Engineer: What surface does the binder cover on this target, a YhbY family RNA-binding protein from Gammaproteobacteria?

Analyst: It covers the partly hydrophobic face of a helix, a neighbouring loop, and a stretch of tail rich in proline and lysine. Every structure and outcome here is a computational prediction, judged at the interface rather than measured.

Engineer: The target sequence is MDADSKKKLKARAHALKPVVMIGQAGLTDAVLAEIDIALNVHELIKVKIRAEKTERADIEQEVCAKTGAELVQMIGQIAIFYRMNPKAPAKPKVGRPRNLNKTKRTGPLKQRTINKRGKHSY

The starting minibinder, our first baseline, is SEEAKREFRRILRELRRSLMSPEEREIEKIKENSVVTKGMYYGFLNDYEEFKREGYSDSDFRRYARKLMIQYAKSYLKSRGYNVDDIDFNSQ

A model of the two together, with the target as the first chain:
């Protein structure tokens, strides 16, 4: 993954909450399956690894090796993984984010003459 | 957020009903006794909060969440050894 793509993924991941937690039992087959499922659906996930620093690094490397995910970032106990899935759900065509009513509405302010509430004028 | 949790439970219930044959309903009863939905739940909460921050409507989120839930169901069933390619998740 190139640095530009990784930078964009870091920005997207900032607000995510962890979807998987790896605890005292470590990286079990059940946890790996949960990670694989989450990557299939969300592609970009946070995983909390409750372990010491060297153990966290070992767990992170094992996740990447066994799931094919790439590490986007590791901060403290949080690891951010990414794996593209061409069949993952895309955001809907929502008619686009509201760009904005504010840009369409120029009106009242430019033609504020009527006195209806303009006694104070503004 | 409490709104996200309520929407998650609502959508999950509707999706489960729309996806189940009688045989699948029995399988689902067995799965309800396991903690297999944590990743789906937290992922759903992440998406809901993101959609709110970006200004998408609730109906747009519901359409997207249905797709997410179907994908989770496919991934989960596949991990349990089921053949998911034969299941029509959109028949309802």

How do they meet?

Analyst: Mainly through the binder's third and fourth helices. On the third, Y42 and N46 lie against the target's L16 to V19 loop, while E50 and F51 reach the tail. The fourth spans target I37 and V41 on the helix and P89 to P92 in the tail.

Engineer: The first trial mutates the binder with G43N+N46D+E54R+S75T. What happens?

Analyst: The set is expected to reduce affinity, and the variant has no reliable pose. Binder N46 originally rests on target L16 and K17 and hydrogen bonds to the K17 backbone. Aspartate lacks the amide's donor group, which may matter, but G43N also adds bulk near target V19 and H42, so the blame cannot be assigned.

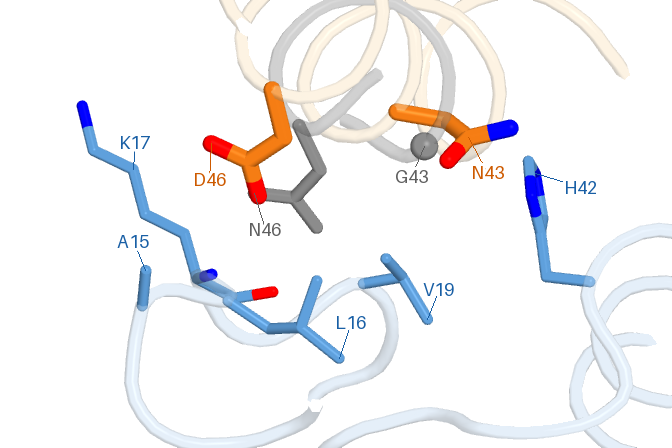
N46D and G43N overlaid on the baseline pose near target L16, K17, V19 and H42, with old side chains gray, new ones orange and target residues blue. Each close-up shows one of several predicted models, with close polar atoms joined by dashes; the text follows the consensus of the predictions, so the two can differ.

Engineer: What about E50N+Y64V?

Analyst: Affinity is expected to fall, with no dependable pose. In the baseline, binder E50 forms a salt bridge with target K91, and Y64 lies along P89 to P92. Asparagine has no charge and valine lacks the broad ring, so either could loosen the hold on the tail.

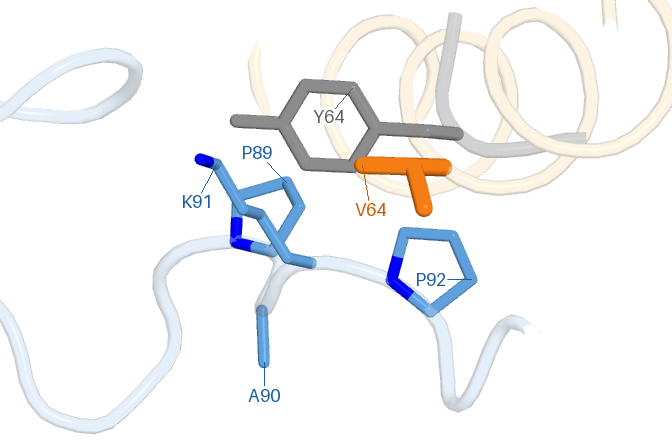
Y64V overlaid on the baseline pose beside target P89 to P92.

Engineer: And G43S alone?

Analyst: It is expected to reduce affinity, and the binder cannot be placed with confidence. Binder G43, on the third helix, only grazes target V19 and H42. Serine may be awkward in these surroundings, but such faint contacts do not explain the result.

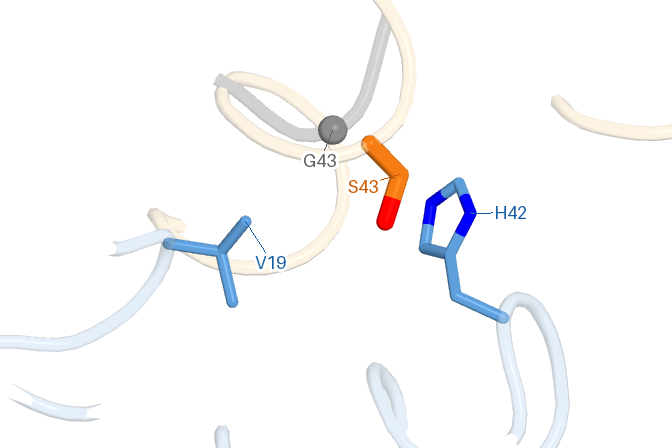
G43S overlaid on the baseline pose near target V19 and H42.

Engineer: How does K38R+E54P+Y64M+L68I fare?

Analyst: Lower affinity is expected, and the pose is uncertain. The binder gives up the Y64 ring and changes the shape of L68, which fits against target V41 and P89. E54 has no stable contact to lose, but proline there could disturb the third helix.

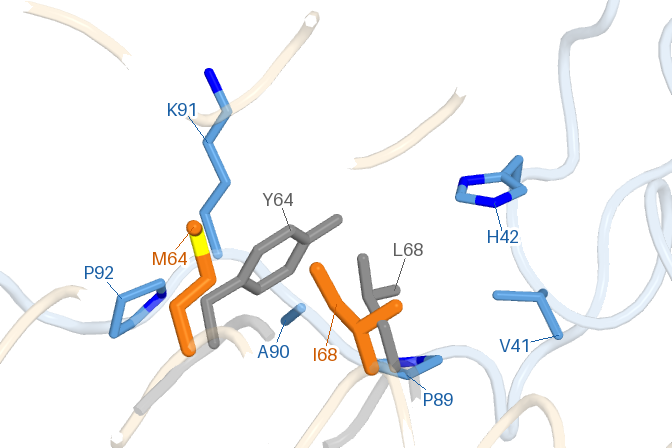
Y64M and L68I overlaid on the baseline pose near target V41 and P89 to P92.

Engineer: What does N46R do?

Analyst: This mutation is expected to reduce affinity, leaving no trustworthy pose. It replaces the compact amide bonded to the target's K17 backbone with a long, positive side chain. Since the variant with aspartate also loses, I infer that a small neutral side chain suits this spot.

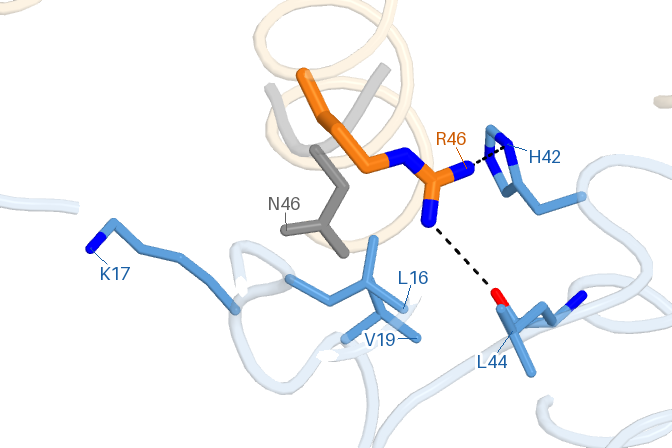
N46R with target L16, K17, V19 and H42.

Engineer: Next is R53Y+Y56I+D60Y+Y72I.

Analyst: Together they are expected to lower affinity, and no clear pose emerges. Binder R53 and D60 have little contact to begin with, whereas Y56, in a loop, touches target V94 and Y72 covers I37 and V41. Isoleucine might cover that helical patch less well, though its effect is not isolated.

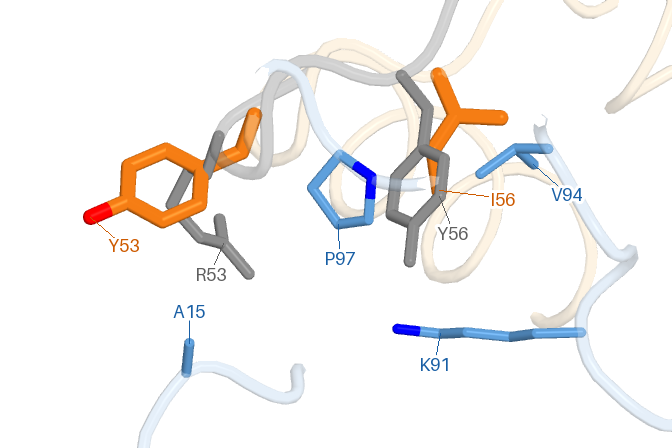
Y56I and R53Y overlaid on the baseline pose near target A15, K91 and V94.

Engineer: What comes of R53T+Y64N+L68P+Y76F?

Analyst: A drop in affinity is expected, again without a credible pose. Binder R53 and Y76 only brush the target, but Y64 and L68 both rest on its P89. Losing the ring and putting proline inside the fourth helix are both plausible causes.

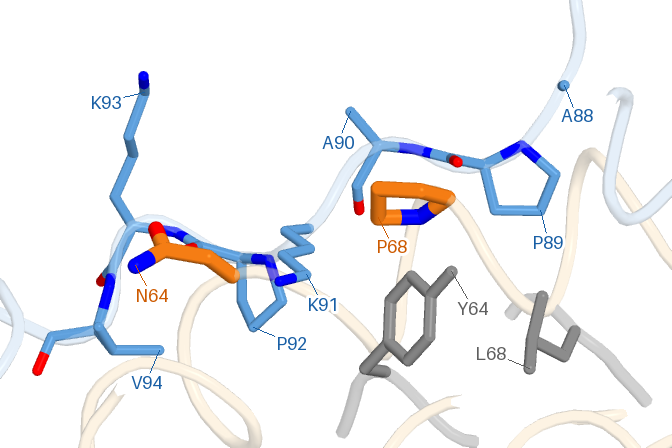
Y64N and L68P overlaid on the baseline pose along target A88 to V94.

Engineer: And E50K?

Analyst: Reversing that charge is expected to reduce affinity, and the pose is unresolved. Lysine cannot keep the binder's salt bridge to target K91 and would probably repel it. As a lone mutation, it suggests that the negative charge matters.

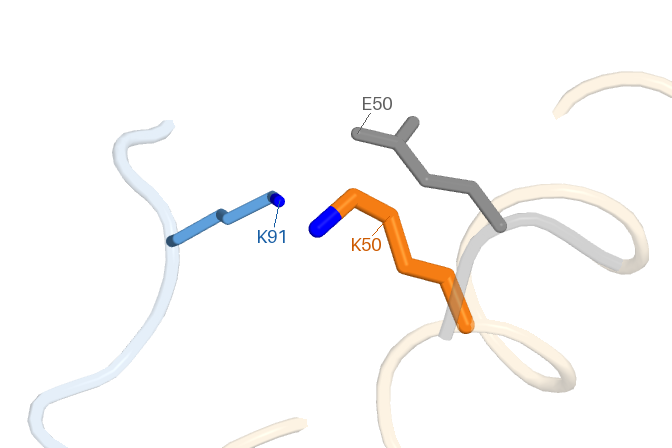
E50K overlaid on the baseline pose beside target K91.

Engineer: What does R66Q+Q71M give?

Analyst: The pair is expected to enhance affinity greatly, and it becomes the baseline. Binder M71 keeps the glutamine's contacts with target V41 and P89 and adds A88, while position 66 has no stable contact before or after. A flexible, nonpolar side chain plausibly suits that hydrophobic spot, though the mutations are not tested apart. The pose also shifts: binder F44 meets target V41, Y42 meets K17, and E49 forms a salt bridge with K17.

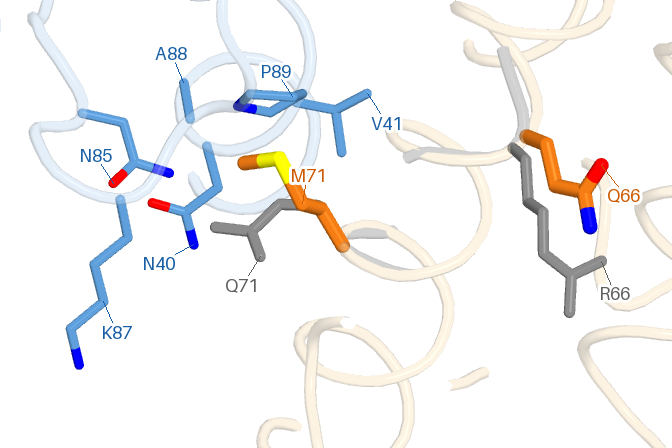
Q71M and R66Q with target V41, A88 and P89.

Engineer: What does G43S do on this baseline?

Analyst: Here it is expected to reduce affinity sharply, with no reliable pose. The binder's glycine still only skims target V19 and H42, so the contacts again offer no clear explanation.

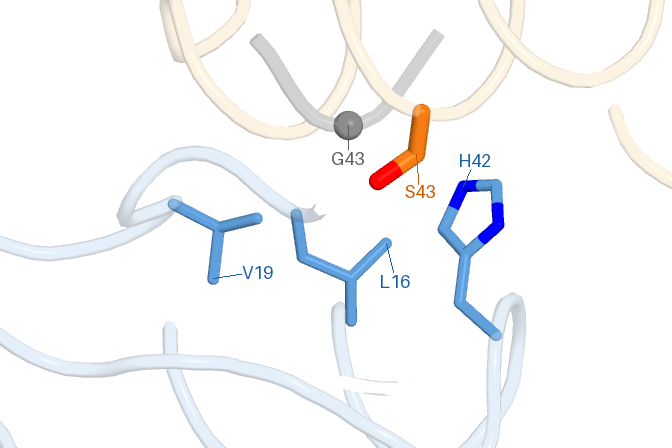
G43S with target L16, V19 and H42.

Engineer: How about E49Q+Y56I?

Analyst: Affinity is expected to stay about the same, so the baseline stands. Binder Q49 loses the salt bridge and only brushes target K17. I56 still rests on target P92 but lacks the tyrosine's hydrogen bond to its backbone. Both polar contacts appear dispensable in this setting.

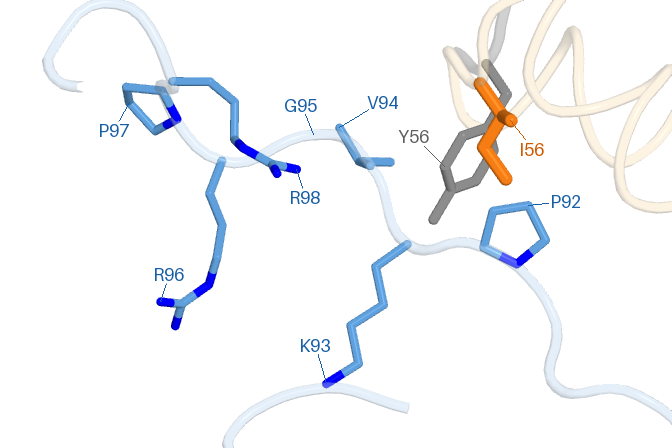
Y56I beside target P92, K93 and V94.

Engineer: And G39L+R53W+K67F+L68M?

Analyst: A large loss of affinity is expected, and the binder's placement is in doubt. The mutations add bulk at binder 39 and 53, which hardly touch target V19 and A15 respectively, and replace K67 and L68, which both contact P89. Crowding is possible, but no single cause stands out.

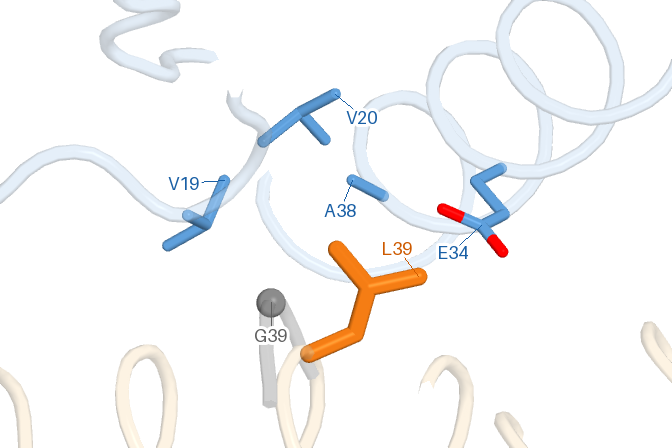
G39L near target V19, V20, E34 and A38.

Engineer: What happens with E50Q+Y56K?

Analyst: These are expected to reduce affinity substantially, with no convincing pose. In this baseline, binder E50 pairs with target R12, and glutamine removes its charge. Y56K trades the ring on target P92 for a positive charge beside an already basic tail. Both changes could make the electrostatics less favorable.

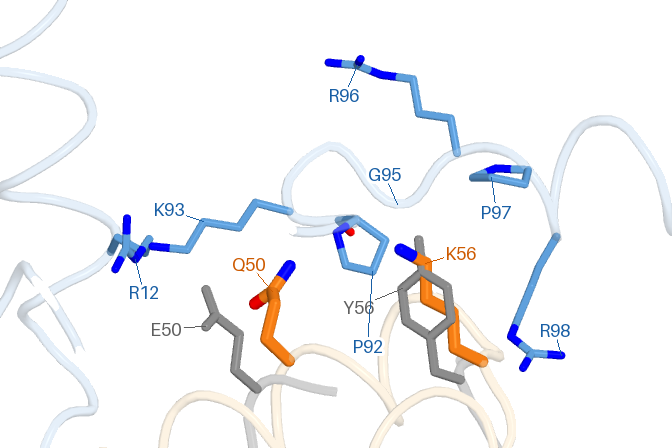
E50Q and Y56K overlaid on the baseline pose near target R12, P92 and K93.

Engineer: What about D47E?

Analyst: It is expected to enhance affinity and is carried into the baseline. Binder D47, on the third helix, already hydrogen bonds to target H42. Glutamate keeps that bond and also lies against the histidine, presumably thanks to its extra methylene. Elsewhere, binder E24 now nestles against target K17.

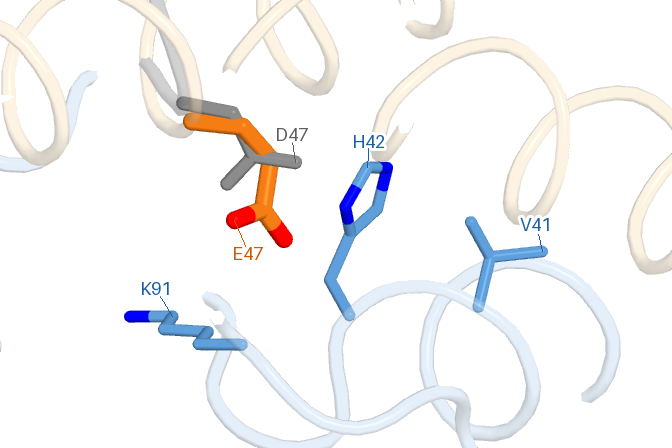
D47E with target V41, H42 and K91.

Engineer: How does G39M+Y56Q do?

Analyst: The combination is expected to reduce affinity. Binder M39 reaches target V19, V20, E34, I37 and A38, far more than glycine does, but Q56 loses the backbone hydrogen bond and only grazes P92 and K93. The pose shifts, letting binder E47 pair with target K91 and Y72 bond to H42, while binder E24, F51 and D60 lose their packing against K17, K91 and P92 respectively. The new contacts apparently fail to repay those lost.

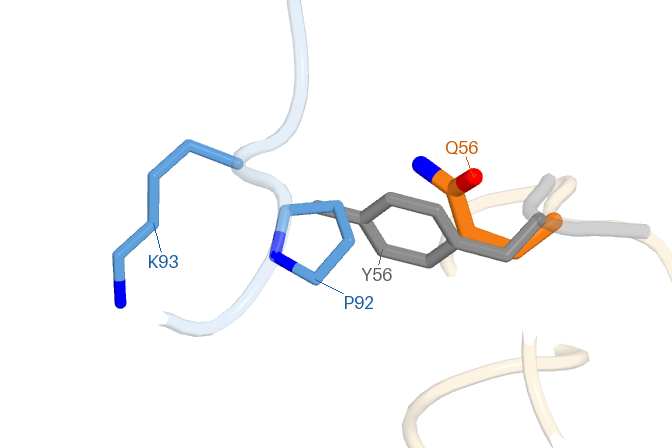
Y56Q near target P92 and K93, with the old binder overlaid on the new pose.

Engineer: And E24D?

Analyst: Expect reduced affinity from this one. Binder E24, on the second helix, lies against target K17 and forms a salt bridge with it, whereas D24 makes no lasting contact. The pose shifts and binder Y64 gains contact with target P92, evidently too little to compensate. The charge is unchanged, so the shorter reach is the likely problem.

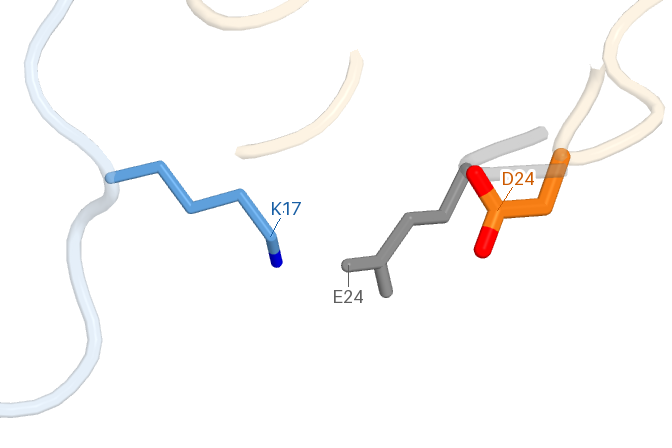
E24D beside target K17.

Engineer: What does E23D+G43S+R63K+S79L do?

Analyst: This set is expected to enhance affinity and becomes the baseline. Binder S43 now fits against target V19 and H42 and hydrogen bonds to H42. L79 reaches target A33, where serine only brushed I37, while positions 23 and 63 make no stable contact before or after. Binder Y72 gains packing and a hydrogen bond with H42, though S75 loses a bond to target N40. Since G43S alone loses on earlier baselines, its value probably depends on its surroundings, perhaps E47 or L79. No one mutation can take the credit.

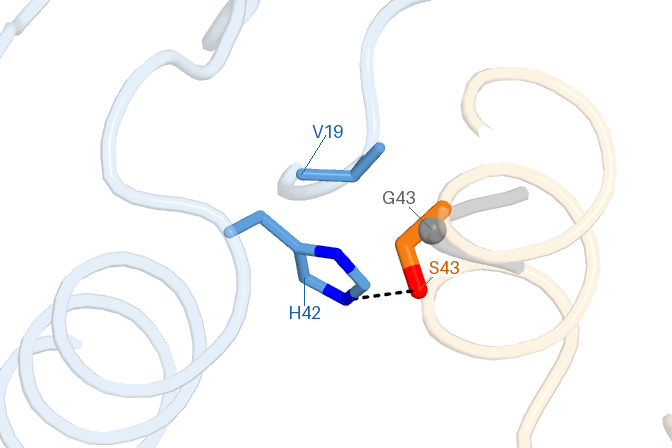
G43S near target V19 and H42, with the old binder overlaid on the new pose.

Engineer: Which design is best overall?

Analyst: The one carrying E23D+G43S+D47E+R63K+R66Q+Q71M+S79L, which has a confident predicted interface and is expected to have much higher affinity than the start. Its sequence is SEEAKREFRRILRELRRSLMSPDEREIEKIKENSVVTKGMYYSFLNEYEEFKREGYSDSDFRKYAQKLMIMYAKSYLKLRGYNVDDIDFNSQ

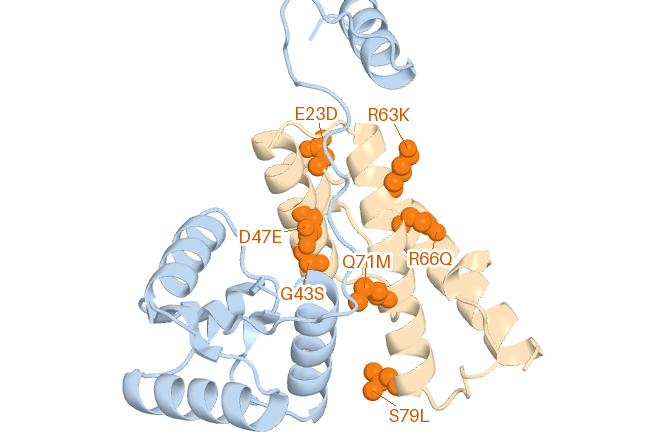
The whole final complex, with the target pale blue, the binder pale orange and side chains that differ from the start as orange spheres.

Engineer: So what does this target want from a binder?

Analyst: The predictions favor a largely hydrophobic fourth helix: Y64 along the target's tail, L68 and M71 against V41 and P89, Y72 over I37, and L79 at A33. Much of that evidence comes from combined mutations. Binder 56 seems to suit tyrosine or isoleucine against target P92.

Single mutations give firmer guidance on the polar contacts. The predictions favor asparagine at binder 46 for the target's K17 backbone, and negative charge at 50 for R12 and K91. Glutamate does better than aspartate at 24, facing K17, and at 47, facing H42. Serine at 43 can join E47 and Y72 around H42, but is favored only alongside other changes.

They argue against positive charge at 46 or 50 and against shortening the acids at 24 and 47. More tentatively, they disfavor bulk at 39, replacing Y64 or L68, and proline within the contacting helices.